# Design review: a minibinder for Csm2

The target is the CRISPR type III A-associated protein Csm2 from a Bryobacterales bacterium.

Target sequence: MTTNLKSETARQNGARSKGPVTPEGKAIASQNALRHGMLSQTVVLEGESKDLFEQLLTSITAEIQPRTPIETGLVERMATAHWRQMRTWAVQKASLDLEMARPENASGSKPARFATVFKNLCDNSNLLNLVNRYESSFERSYYRALSYVIKLRESAVSQPPNPGLLPPLTSAHATWTPDEPNEPTSEQPT

Starting minibinder: MSYRRFSPEVQRALALFRRWRRAAGSERDRILREFGEATLALYEDPGQPRHLFDLMRAQARLSR

All structures here, and every gain, loss or tie, are computed rather than measured.

## 1. Position 39

The first mutant changes T to V at position 39, and it outperforms the starting design in silico. In the binder's second helix, threonine rests against target F114, while valine reaches both F114 and F118. Replacing a hydroxyl with a methyl group keeps the branched shape and probably suits these aromatic rings better. This becomes the best design so far.

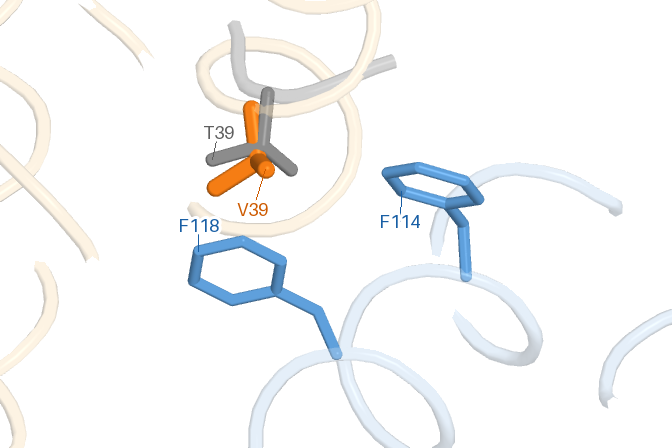
T to V at position 39 beside F114 and F118, with the old side chain gray, the new one orange and target residues blue. The close-ups each come from a single predicted structure, whose polar contacts are dashed; a bond that most other predictions lack is treated as absent in the text.

## 2. Positions 40, 44 and 55

This mutant combines L to F at position 40, E to I at position 44 and L to I at position 55. The predicted effect is negative. Binder F40 still meets target K110, P111 and F114, and binder I55 still meets F118, but isoleucine at 44 gives up the salt bridge to target K110. Binder V39 also loses F118, and Y43 loses a hydrogen bond to target K93. Any of the changes could be responsible, and none is kept.

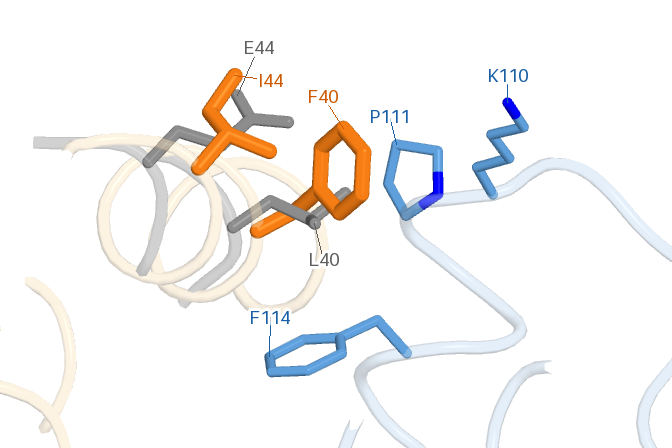
L to F at position 40 and E to I at position 44, with target K110, P111 and F114.

## 3. Position 35

With F to Y at position 35, the mutant outperforms the best design so far in silico. Either ring lies against target A115 from the second helix. The added hydroxyl finds no new target partner, and binder Q59 loses its contact with target F118, so the contacts do not explain the gain. Y35 is carried forward.

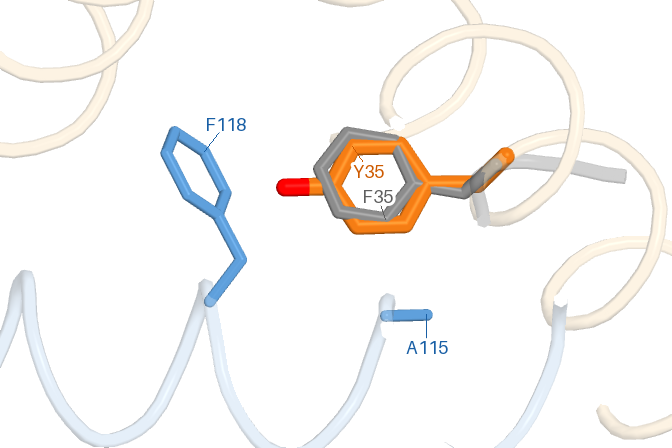
F to Y at position 35, near target A115 and F118.

## 4. Positions 43, 53 and 57

Changing Y to L at position 43, F to L at position 53 and R to L at position 57 has a strongly negative predicted effect. The mutant cannot be placed reliably on the target. Beforehand, binder Y43 hydrogen-bonds to target K93 and D97, binder F53 covers a patch around W89 and Q92, and binder R57 pairs with E135 and the backbone of N132. Leucine cannot supply those polar interactions, though the blame cannot be divided here. The mutant is dropped.

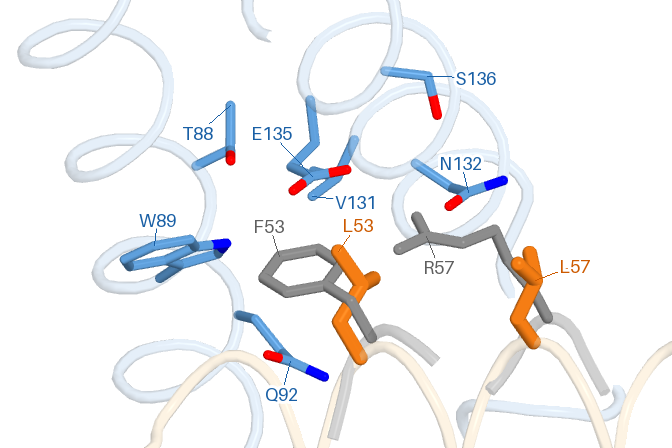
F to L at position 53 and R to L at position 57, with target residues including W89, Q92, N132 and E135.

## 5. Position 53

On its own, F to L at position 53 has a roughly neutral predicted effect. From the third helix, phenylalanine touches target T88, W89, Q92, V131, N132 and E135, whereas leucine retains only Q92 and E135. The ring's broad coverage seems dispensable, which points to position 43, position 57 or the combination as the trouble in mutant 4. F53 stays.

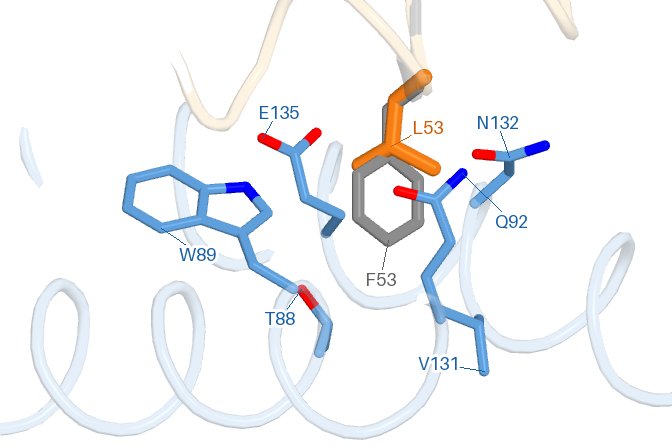
F to L at position 53, with target T88, W89, Q92, V131, N132 and E135.

## 6. Position 51

The predicted effect of H to D at position 51 is positive. Neither residue makes a lasting contact with the target, so the interface offers no direct explanation. Aspartate often stabilizes the first turn of a helix, and it may do so here at the start of the third. D51 joins the best design so far.

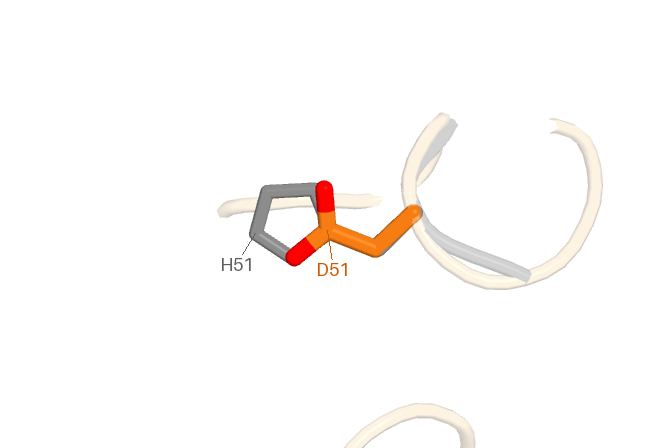
H to D at position 51, with no target residue close enough to be drawn.

## 7. Positions 35, 44 and 49

A mutant with Y to E at position 35, E to L at position 44 and P to T at position 49 underperforms badly in silico. Its position on the target becomes uncertain. In the best design so far, binder Y35 lies against target A115, binder E44 only grazes K110, and the binder's loop residue P49 rests on W89. A charge beside A115 or a looser loop could each do harm, but neither is isolated. All three changes are discarded.

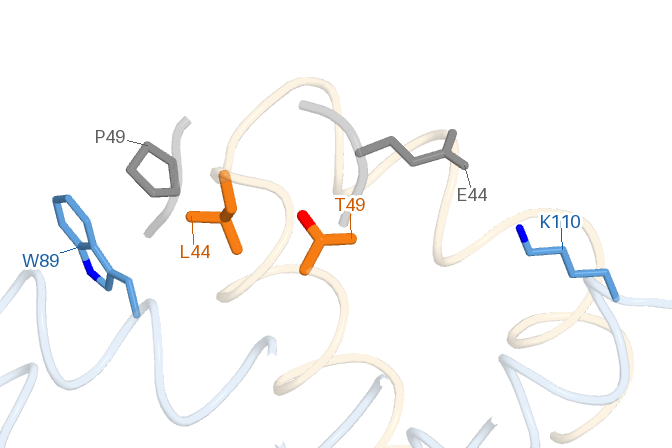
E to L at position 44 and P to T at position 49, overlaid on the earlier pose, with target W89 and K110.

## 8. Position 43

For Y to G at position 43, the predicted effect is strongly negative. No dependable binding arrangement emerges. Binder Y43 lays its ring against target K93, L96 and F114 while hydrogen-bonding to K93 and D97. Glycine removes all of this and may also weaken the second helix. Together with mutant 4, this suggests that the tyrosine is an anchor, and it is retained.

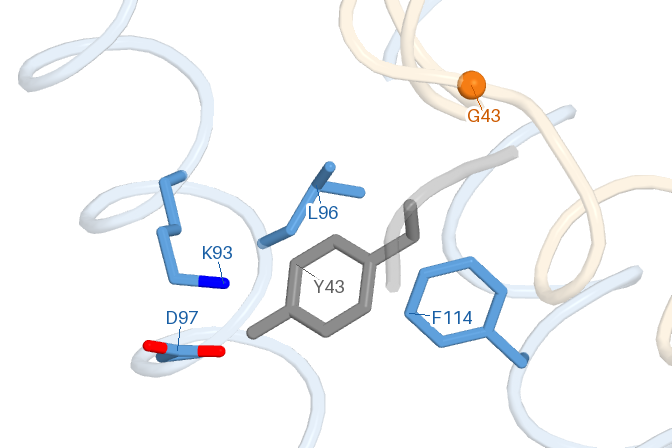
Y to G at position 43, overlaid on the earlier pose, with target K93, L96, D97 and F114.

## 9. Positions 35, 55 and 59

Here the changes are Y to E at position 35, L to V at position 55 and Q to D at position 59, and the mutant underperforms by a wide margin in silico. The model settles on no trustworthy complex. The original binder residues meet a largely nonpolar surface: Y35 at target A115, L55 at F118, and Q59 lightly at F118 and C122. Carboxylates and a shorter side chain plausibly fit it poorly. E35 is shared with mutant 7, making it a suspect without proving the case. Nothing is carried forward.

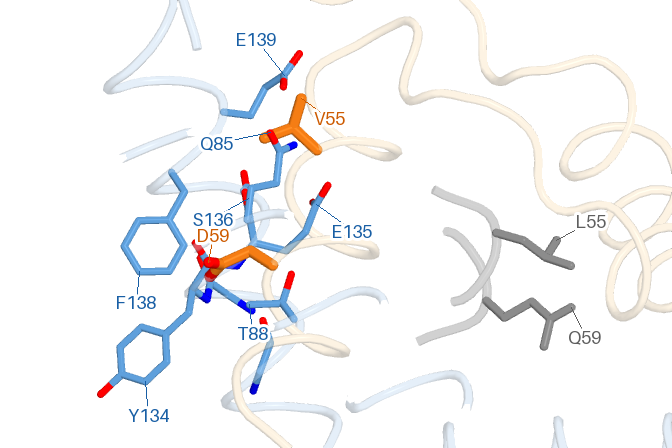
Q to D at position 59 and L to V at position 55, overlaid on the earlier pose, with target residues including Q85, T88, E135 and E139.

## 10. Position 50

Changing R to A at position 50 gives a mutant that underperforms in silico. Binder R50, at the start of the third helix, lies against target W89 and forms salt bridges with E135 and E139. Alanine keeps only the W89 contact, so the likely cost is the lost pairing with this acidic patch. R50 remains.

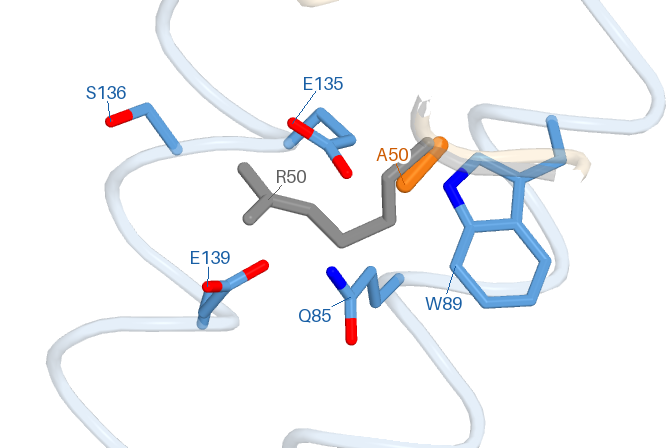
R to A at position 50, with target Q85, W89, E135, S136 and E139.

## 11. Position 52

L to F at position 52 has a large negative predicted effect. Binder L52 sits against target Q92 and F118, and phenylalanine extends to L96 and F114 as well. Meanwhile, binder R50 loses target W89 and binder F53 loses V131. The larger ring may displace the third helix, costing more than its added contacts return. Leucine stays.

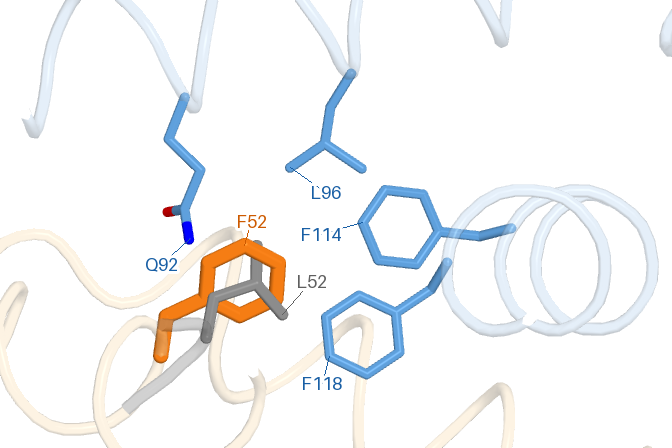
L to F at position 52, with target Q92, L96, F114 and F118.

## 12. Position 33

With R to K at position 33, the mutant performs about as well in silico as the best design so far. From the second helix, arginine only brushes target S109, P111 and A112, and lysine brushes S109 and P111. Exchanging one positive residue for another at this edge appears to matter little. The change is not adopted.

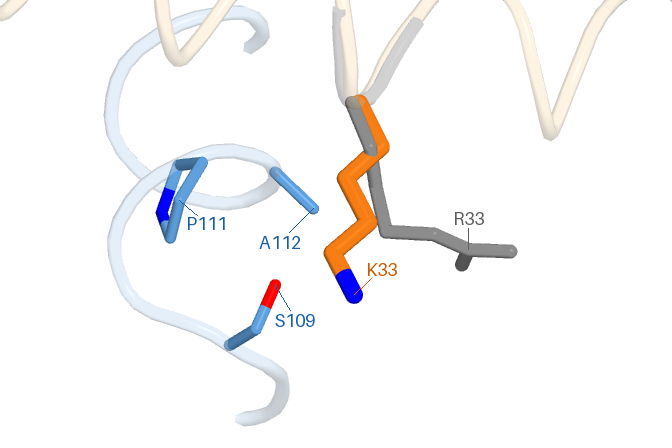
R to K at position 33, with target S109, P111 and A112.

## 13. Position 55

The L to F change at position 55 yields a mutant that underperforms heavily in silico. Both side chains contact target F118, and binder M56 gains a contact with target N129, so no lost interaction accounts for the drop. The ring may simply fit this part of the third helix less well than leucine. L55 is kept.

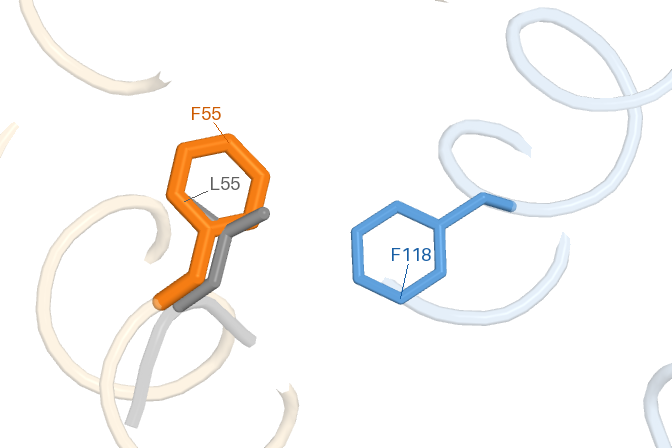
L to F at position 55, beside target F118.

## 14. Positions 32, 40 and 56

Together, L to I at position 32, L to H at position 40 and M to V at position 56 have a sharply negative predicted effect. The binder no longer has a well-defined placement. Previously, binder L32 meets target A115, L40 meets target K110, P111 and F114, and M56 reaches target F118, C122, L128 and N132. Histidine adds polarity, valine shortens the reach, and branching near the backbone can strain helices. These possible causes cannot be separated, and the mutant is set aside.

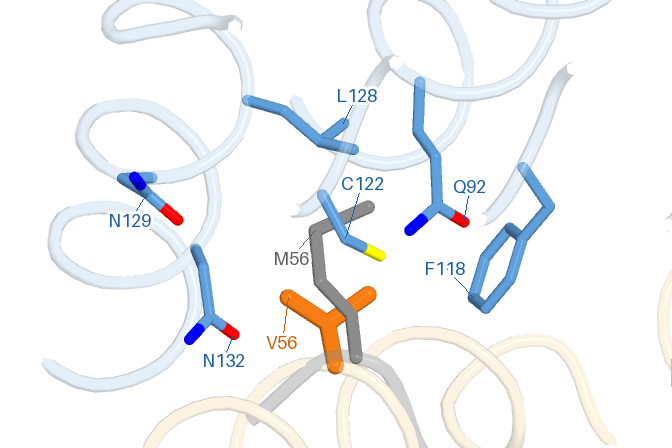
M to V at position 56, with target Q92, F118, C122, L128, N129 and N132.

## 15. Position 56

The mutant with M to R at position 56 underperforms severely in silico. Arginine keeps methionine's contacts and adds hydrogen bonds to target Q92, N129 and the backbone of L128. However, binder L52 loses target Q92 and binder R57 stops packing against N132. The new bonds probably fail to repay the cost of placing a charge in a partly nonpolar pocket with no acidic partner. The change is rejected.

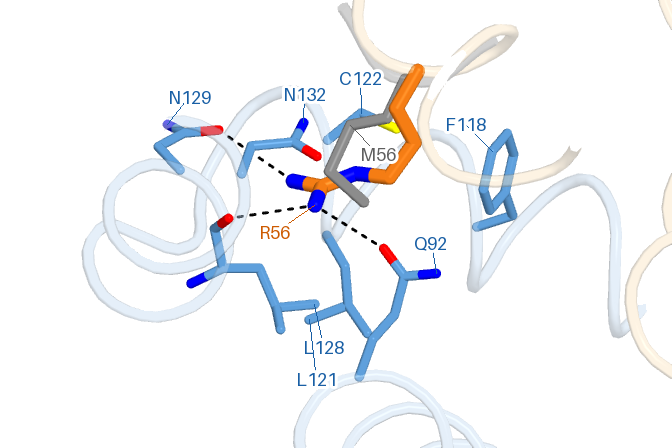
M to R at position 56, with target residues including Q92, F118, L128 and N129.

## 16. Positions 31, 47 and 56

This mutant carries I to L at position 31, G to D at position 47 and M to W at position 56, and its predicted effect is positive. Positions 31, in the second helix, and 47, in a loop, have no stable target contact before or after. Binder W56 keeps methionine's partners, adds target Q92 and L121, and hydrogen-bonds to N129. Binder L32 gains target A112, while F53 loses target T88 and V131.

A large, uncharged ring with a hydrogen-bond donor plausibly suits the pocket, although the other changes may contribute through the binder's fold. All three enter the best design so far.

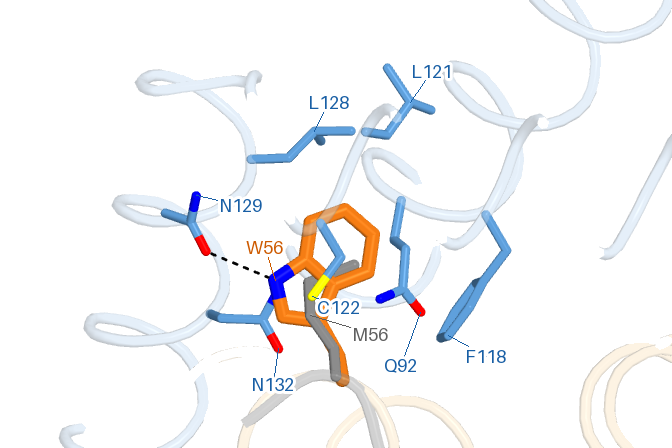
M to W at position 56, with target residues including Q92, F118, L121 and N129.

## 17. Positions 55, 56 and 59

For L to Y at position 55, W to F at position 56 and Q to I at position 59, the predicted effect is strongly negative. Binder Y55 still touches target F118, but F56 loses Q92, L121 and the hydrogen bond to N129. Binder I59 leaves target F118 and only skims C122. Elsewhere, binder E44 regains its salt bridge to target K110, while L32 loses target A112 and A115 and S63 loses its hydrogen bond to target D123. The ring at 55 echoes mutant 13, but no single change can be blamed. None is kept.

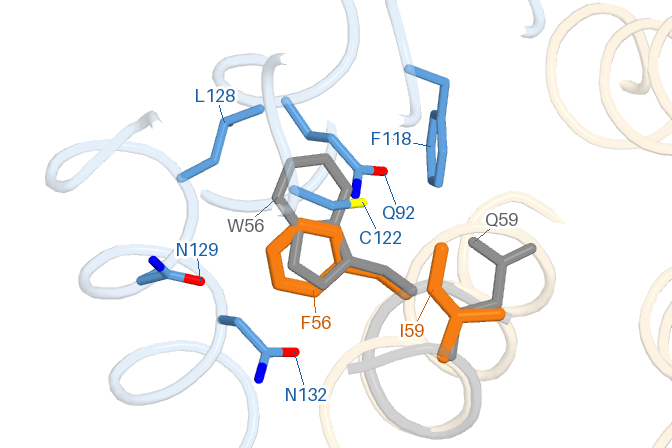
W to F at position 56 and Q to I at position 59, with the old binder overlaid on the new pose and target residues including Q92, F118, C122 and N129.

## The final design

Mutant 16 is the overall best. It far outperforms the starting design in silico, with a confidently predicted interface, and differs from it by L31, Y35, V39, D47, D51 and W56.

Final sequence: MSYRRFSPEVQRALALFRRWRRAAGSERDRLLREYGEAVLALYEDPDQPRDLFDLWRAQARLSR

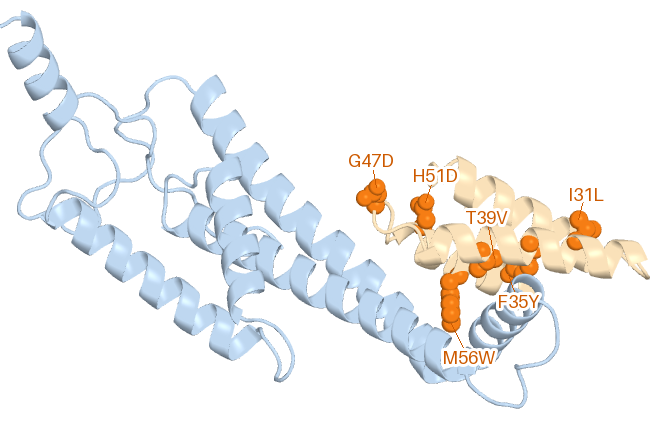
The final complex, with the target pale blue, the binder pale orange and side chains that differ from the start as orange spheres.

## What this target wants

The predictions favor nonpolar cover for target F114 and F118, supplied by valine at binder position 39 and leucines at 40, 52 and 55. Tyrosine is favored at 35, beside target A115, and at 43, where it combines ring packing with a hydrogen bond to target D97. The pocket around target F118, C122 and L128 appears to want a large, uncharged residue at binder position 56, with tryptophan the leading candidate, though it is never tested alone.

At the target's acidic patch, E135 and E139, the predictions favor arginine at binder position 50, and R57 also pairs with E135. Aspartate at 51 helps without a steady target contact. Position 53 tolerates leucine, and position 33 tolerates lysine.

The predictions argue against stripping the side chains from binder positions 43 or 50, placing aromatic rings at 52 or 55, or putting arginine at 56. Glutamate at 35 is suspect on less direct evidence. Extra contacts alone are a poor guide, since both F52 and R56 add them and still underperform in silico.